The target is DksA from Pseudomonadota, a transcription factor that binds RNA polymerase.

Target sequence: MSPLQLEYFRQQLLQWREDLVEESKQTIENLKDEVRDVGDEAERATRETENSLELRTRDRYRKLISKIDSTLKRVDSGDYGYCVDTGEEIGLDRLSARLTAERTLDAQERWEHLQKQMGD

The site spans several helices and an adjoining loop, and the binder is a 115-residue nanobody, numbered sequentially along its chain.

Starting design: QVQLVESGGGLVQAGGSLRLSCAASGFTVRVYPMYWYRQAPGKEREWVAAIRPGNGATEYADSVKGRFTISRDNAKNTVYLQMNSLKPEDTAVYYCYVEMIPDYWGQGTQVTVSA

Predicted starting complex, target first:
Amino acid sequence: MSPLQLEYFRQQLLQWREDLVEESKQTIENLKDEVRDVGDEAERATRETENSLELRTRDRYRKLISKIDSTLKRVDSGDYGYCVDTGEEIGLDRLSARLTAERTLDAQERWEHLQKQMGD
Amino acid sequence: QVQLVESGGGLVQAGGSLRLSCAASGFTVRVYPMYWYRQAPGKEREWVAAIRPGNGATEYADSVKGRFTISRDNAKNTVYLQMNSLKPEDTAVYYCYVEMIPDYWGQGTQVTVSA
């Protein structure tokens, strides 16, 4: 991977991180507007559903920001674009198809198979 | 709950055009990398196109450059794939994919290009 290609992916990761941080701020703002006075059972059920969706969305943003930060550390250390399992080059097509890819496609399939066996 | 629902597939003659849609729910398409993949019978799933979050930069596999265009409509929370100059080799099930944790796939839409 050339220095120019590496910088391209770094900028994509940084921009994505910034967008997620901004979206996370909007999610926090929505929860701050929550009012404790909810007298109608149907209205309360609707609000609880909306709050649950907001909290899951915040969790998604937080996990992704953490993943992007881990990926940016690999960019800084020179490990980005190399499989964490085999050390082989991941390839530009795979990185274009998944910015946070840590593994070649074959290695990712093996890792997911092992996780399925262990996580059951 | 995250869902991706593809539509717009069908039968078309070589040289024709189709527009695929991927309607997303449970997340905002603007803030995630979105992708099209395809899988022909007996072959592995292959990447076709990507659209980046935010500014919407696009990338394409060499086999479709100049013929396919990925786009998104943030107001409709939908990603599109405009497929022009279709070839029989483009015959496949086309899948919408979002990069998140965990990632999600749509169920796919069949595209068949007859000679």

At the start, binder CDR1 lies against target W16, L20 and E23, while CDR2 meets target Y8 and S96. CDR3 reaches both the target loop R98–T100 and the helix carrying K63, L64 and K67. All structures here are modeled, and every binding effect is a prediction rather than a measurement.

## Design 1: G26R

According to the structural model, G26R leaves binding about the same. This CDR1 position hydrogen bonds to target R60 through its backbone, and arginine keeps that bond. Its side chain only brings a positive charge near target R56, with no evident net cost. The starting design remains the best design so far.

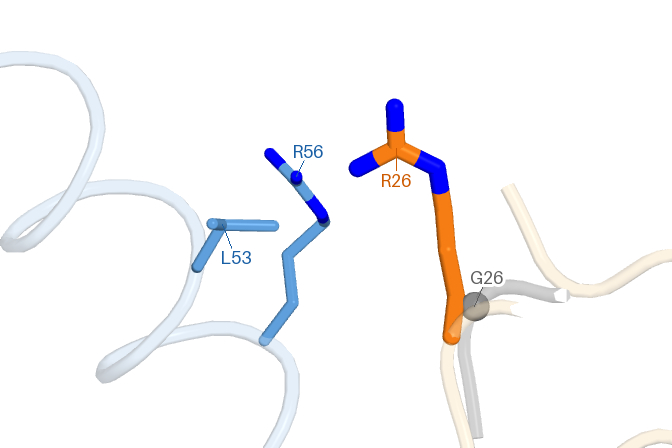
G26R beside target L53 and R56, with the old side chain in gray, the new one in orange and target residues in blue. In every panel, a dashed line is a polar contact in that particular model; only those that persist from model to model count as bonds in the text.

## Design 2: R52Q

The predicted effect of R52Q on target engagement is a large reduction. In CDR2, R52 rests against target S96 and L99 and hydrogen bonds to the S96 backbone. With glutamine, the binder cannot be placed reliably, perhaps because the smaller side chain covers too little of this patch. R52 stays.

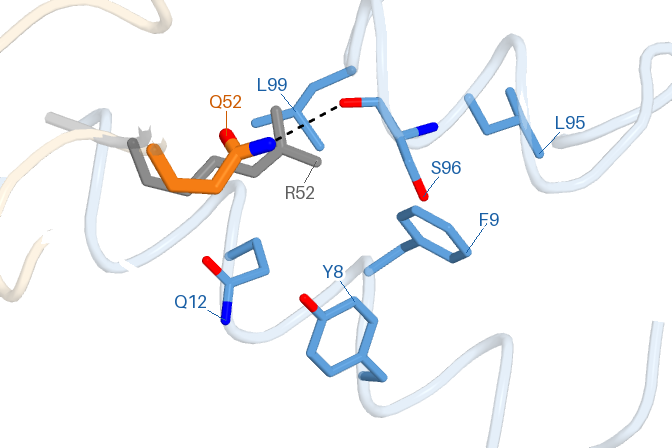
R52Q with target Y8, Q12, S96 and L99.

## Design 3: G26R and Y35K

Together, G26R and Y35K sharply reduce predicted affinity. Binder Y35, in CDR1, normally sits against target A97, and the variant has no dependable pose. Since G26R alone is neutral, Y35K is the likely cause: a charged amine is a poor partner for alanine's methyl group. Neither is kept.

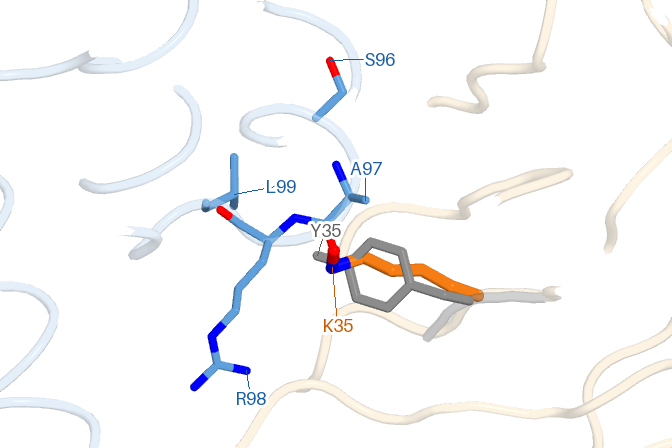
Y35K with target S96, A97, R98 and L99.

## Design 4: Y35R

In this binder, Y35R is predicted to weaken binding greatly. The aromatic ring that meets target A97 is gone, and again no clear binding arrangement emerges. Lysine and arginine both suggest that positive charge is unwelcome here, possibly because target R98 is close. Y35 stays.

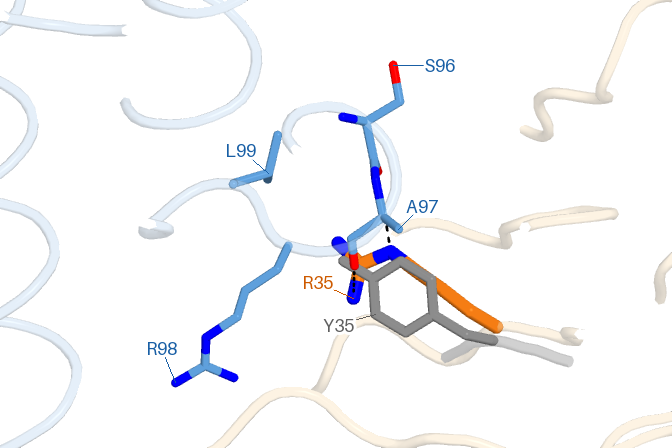
Y35R beside the target stretch from S96 to L99.

## Design 5: R52F and I101D

Introduce R52F and I101D, and modeled binding hardly shifts. Binder F52 gives up the hydrogen bond to target S96 but extends its packing to target Y8 and Q12. In CDR3, I101 touches target K63, L64 and K67, whereas D101 keeps only L64. A gain at one position may offset a loss at the other, but this design cannot separate them. The starting design stands.

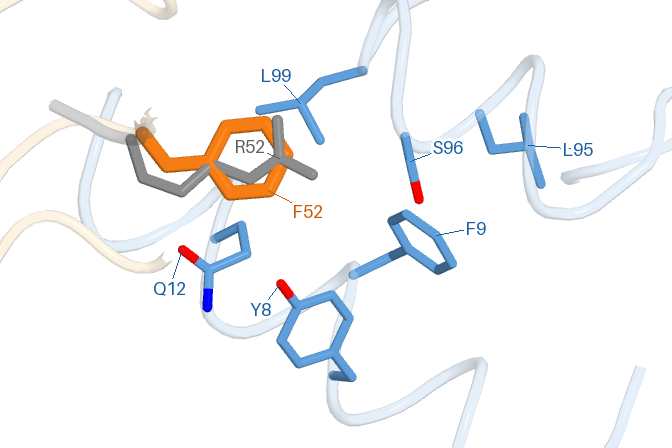
R52F with target Y8, Q12, S96 and L99.

## Design 6: G26Q and V31N

If G26Q and V31N go ahead, the best design so far is expected to remain the better binder. In CDR1, Q26 loses the backbone hydrogen bond to target R60. Binder N31 keeps its backbone bond to target W16 and adds a hydrogen bond to target E23, but gives up valine's contact with target L20. Binder R30 also loses its salt bridge to that glutamate. The new polar contact apparently fails to repay these losses, and both substitutions are dropped.

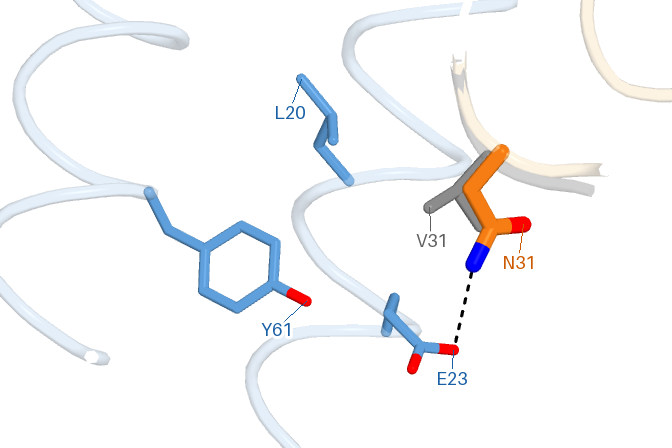
V31N with target L20, E23 and Y61.

## Design 7: E99D

According to the structural model, E99D greatly decreases binding. Binder E99, in CDR3, lies against target W16, R98 and L99 and hydrogen bonds to the target's L99 and T100 backbone and T100 side chain. The aspartate variant yields no trustworthy pose. Aspartate has the same charge but is one methylene shorter, so reach appears essential. E99 stays.

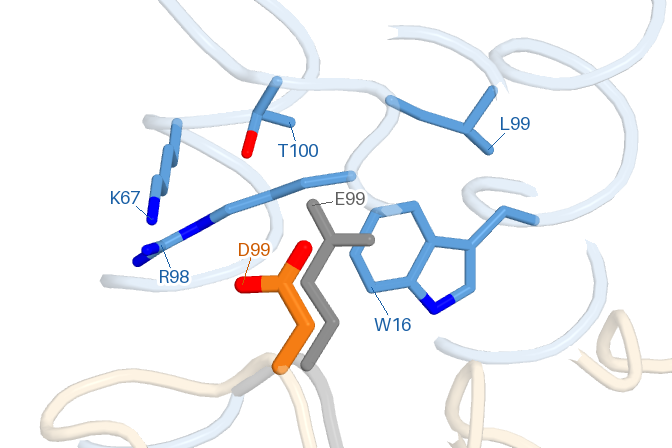
E99D with target W16, R98, L99 and T100.

## Design 8: Y35F

With Y35F, computed target engagement falls below that of the best design so far. The ring still meets target A97 and now touches target R98. Nearby, however, binder Y37 loses its hydrogen bond to the target A97 backbone, and binder W47 and E59 lose some packing. The tyrosine hydroxyl may help seat this face of the nanobody, and Y35 stays.

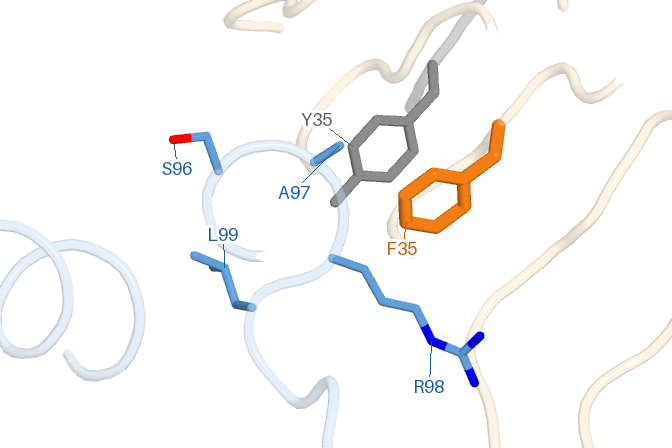
Y35F with target S96, A97, R98 and L99.

## Design 9: Y35R and D103L

The Y35R and D103L substitutions severely reduce predicted affinity. They remove the ring against target A97 and the CDR3 salt bridge to target R98, and the binder's placement becomes uncertain. Y35R is already very damaging alone, so the cost of D103L cannot be read here. Neither carries forward.

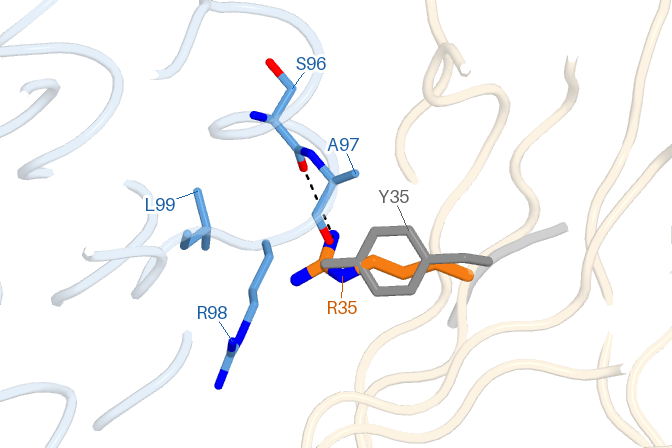
Y35R in the double variant, with target S96 through L99.

## Design 10: Y97A

In this binder, Y97A boosts predicted binding. Binder Y97, in CDR3, hydrogen bonds to target R98, while the alanine makes no lasting contact. Elsewhere, binder V2, T28 and Y32 gain contacts with target R60, E23 and L20 respectively, as binder Y35 and Y37 lose theirs with target A97. Removing bulk may let the nanobody settle differently, though the local contacts do not explain the gain. This becomes the best design so far.

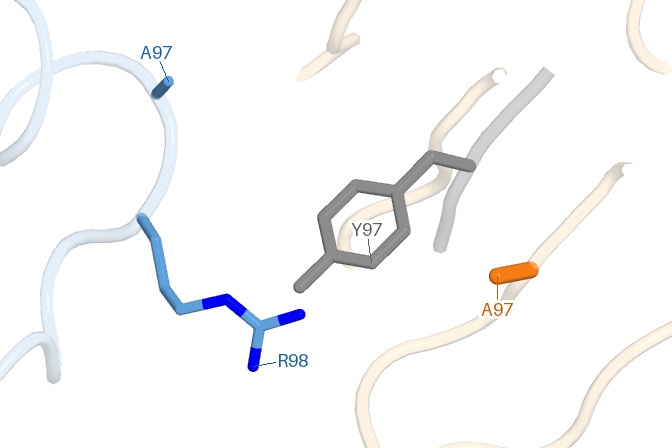
Binder substitution Y97A with target A97 and R98.

## Design 11: G26E and E59D

Add G26E and E59D to the Y97A design, and predicted binding declines. Binder E26 keeps the backbone bond to target R60. In CDR2, E59 rests on target S96 and A97, near the like charge of target D93; D59 instead hydrogen bonds to target Y8. The pose shifts and the V2, T28 and Y32 contacts gained with Y97A disappear, which may explain the decline. Neither substitution is kept.

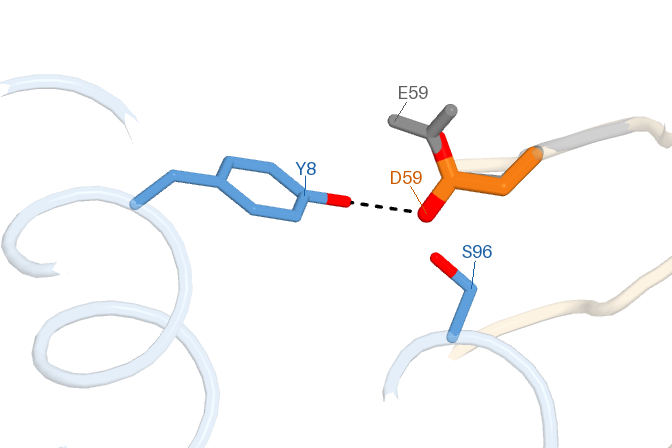
E59D with target Y8 and S96, the old binder laid onto the new pose.

## Design 12: I101L

If I101L goes ahead, the best design so far keeps its lead in predicted binding. Leucine touches the same target residues as isoleucine: K63, L64 and K67. Farther off, binder V2, T28 and A50 lose contacts while Y32 and Y35 gain some. Different branching may nudge the interface, but the contacts give no clear cause. The substitution is set aside.

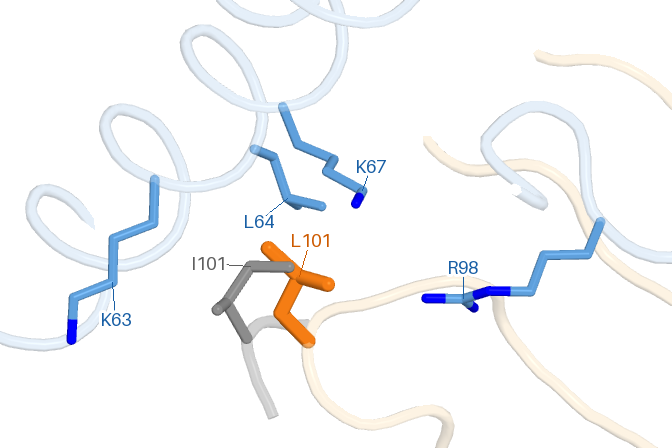
I101L with target K63, L64, K67 and R98.

## Design 13: Y32M and P53F

According to the structural model, Y32M with P53F decreases binding. In CDR1, M32 keeps target L64 but trades target L20 for W16. In CDR2, F53 retains proline's contact with target W16 and adds target Q12, Q15 and L99. Broader contact evidently need not mean a better fit, although neither substitution can be blamed individually. Both are dropped.

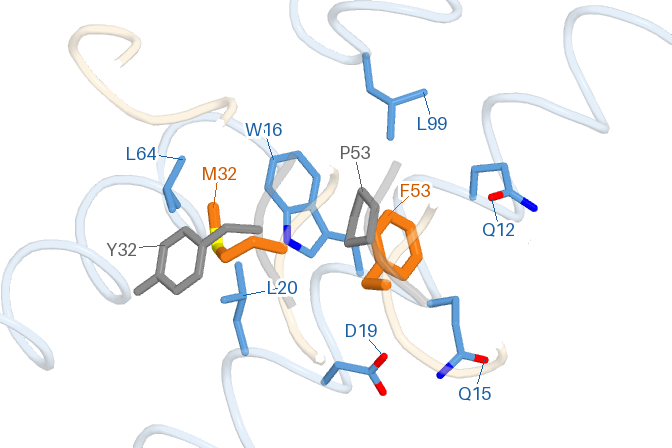
Y32M and P53F with target Q12, Q15, W16, L20, L64 and L99.

## Design 14: R30K and P53I

The computed effect of R30K and P53I on target engagement is a steep drop. In CDR1, R30 forms a salt bridge with target E23, which K30 fails to hold despite its matching charge. Binder I53 still meets target W16. The lost bridge, the loss of proline's backbone constraint, or both could be responsible. Only Y97A carries forward.

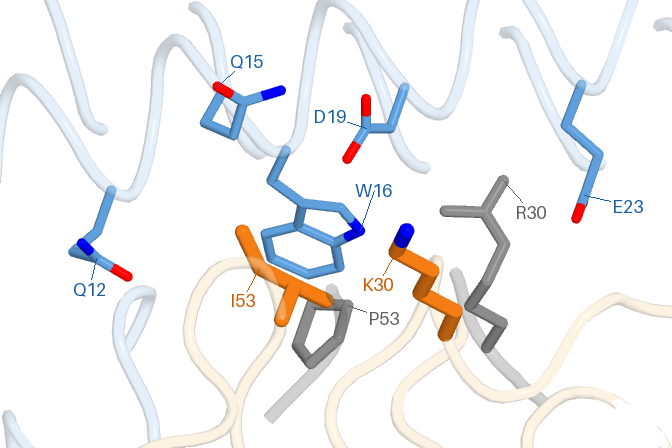
R30K and P53I with target Q12, Q15, W16, D19 and E23.

## Design 15: R52Y and I101L

The R52Y and I101L substitutions enhance predicted affinity. Binder Y52 lies against target Y8, Q12, S96 and L99 and hydrogen bonds to the S96 backbone, whereas R52 in the Y97A design reaches only target Y8 and L99. Binder L101 keeps isoleucine's partners. The pose shifts, and binder Y32 engages target E23 as T28 and R30 release it.

Because I101L alone is unfavorable, the gain probably comes from Y52 or from the pairing. Tyrosine offers the packing seen with phenylalanine plus a hydrogen bond. Both substitutions join Y97A in the best design so far.

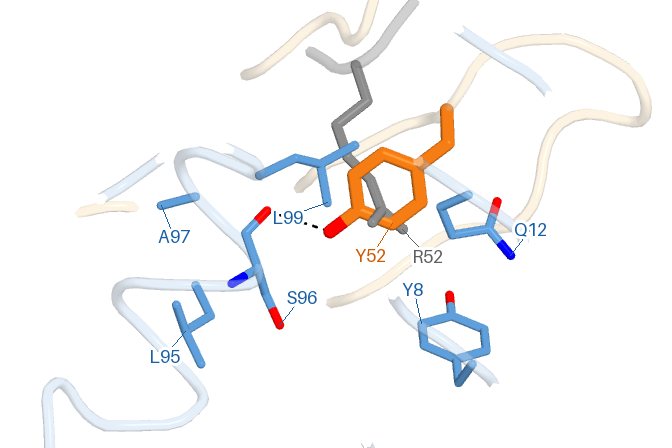
R52Y with target Y8, Q12, S96 and L99.

## Design 16: Y52E

In this binder, Y52E drastically reduces predicted binding. No reliable pose remains once the ring spanning target Y8, Q12, S96 and L99 is replaced. Like glutamine, glutamate may be too small and polar for a patch that accepts arginine and aromatic rings. Y52 stays.

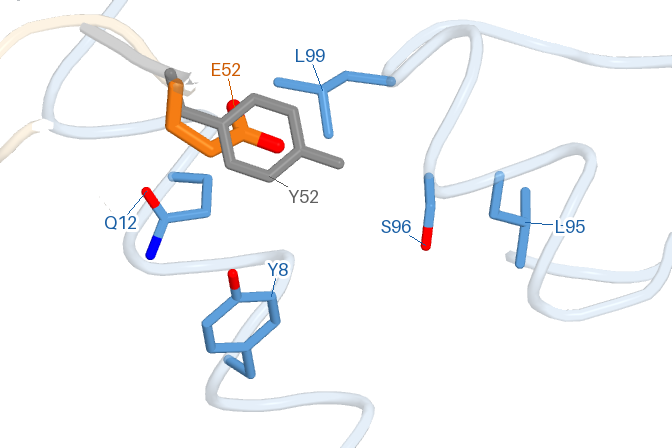
Y52E laid onto the earlier design's pose, with target Y8, Q12, S96 and L99.

## Design 17: G54P and E59P

Introduce G54P and E59P into CDR2, and expected binding falls a long way. Binder G54 hydrogen bonds through its backbone to target D19; P54, which lacks an amide hydrogen, touches target E23 instead. Binder P59 loses glutamate's hydrogen bond to target Y8 and only grazes target S96 and A97. The pose shifts, plausibly because the prolines constrain the backbone. Neither is kept.

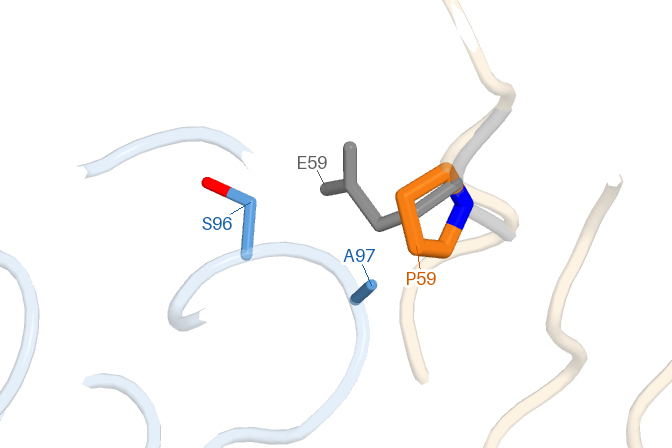
E59P with target S96 and A97, the old binder laid onto the new pose.

## Design 18: L101S and D103A

If L101S and D103A go ahead, the best design so far is predicted to be much the better binder. Binder L101 spans target K63, L64 and K67, but serine only brushes L64. Binder A103 cannot replace the salt bridge to target R98. CDR3 thus loses nonpolar packing and a charge pair at once, and their shares of the damage are unresolved. Both are dropped.

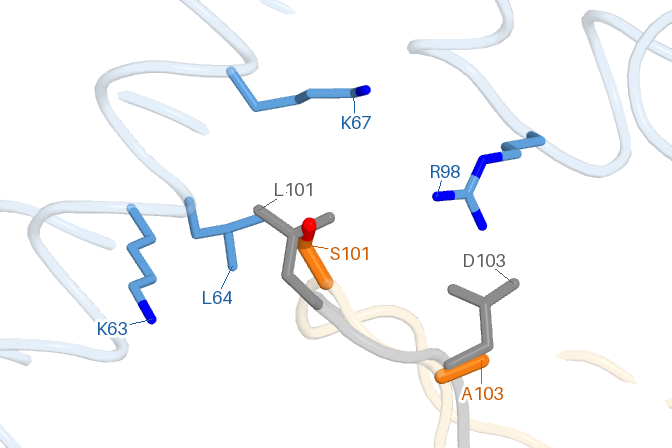
L101S and D103A with target K63, L64, K67 and R98.

## Final design

The best design overall is design 15, carrying R52Y, Y97A and I101L. It is predicted to bind far better than the start, and its interface is modeled with confidence.

Final sequence: QVQLVESGGGLVQAGGSLRLSCAASGFTVRVYPMYWYRQAPGKEREWVAAIYPGNGATEYADSVKGRFTISRDNAKNTVYLQMNSLKPEDTAVYYCAVEMLPDYWGQGTQVTVSA

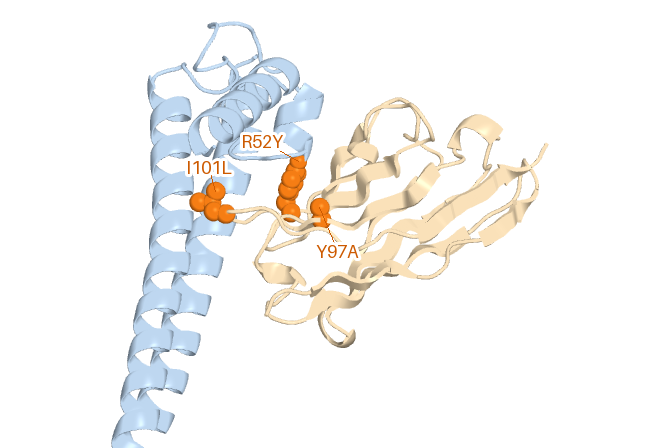
The final complex, with the target in pale blue, the binder in pale orange and the side chains from R52Y, Y97A and I101L as orange spheres.

## What the target wants

At the target's R98–T100 loop, the predictions favor glutamate at binder position 99, long enough to reach the backbone. Binder D103 pairs with target R98, although its value is never isolated. Binder position 35 prefers tyrosine, which joins framework Y37 and W47 around target A97, and binder position 97 does better with alanine than tyrosine.

The target patch of Y8, Q12, S96 and L99 favors a large side chain at binder position 52, with tyrosine supplying both packing and a hydrogen bond. Binder V31, Y32, P33 and P53 cover the surface around target W16 and L20, while R30, G54 and E59 add polar contacts. Isoleucine or leucine at binder position 101 spans the target's K63–K67 stretch, with no advantage for leucine on its own.

The predictions argue against positive charge at binder position 35, glutamine or glutamate at 52, and a shorter acid at 99. On evidence from paired substitutions only, they also disfavor prolines at 54 and 59, bulky replacements for P53, and trimming 101 and 103 together.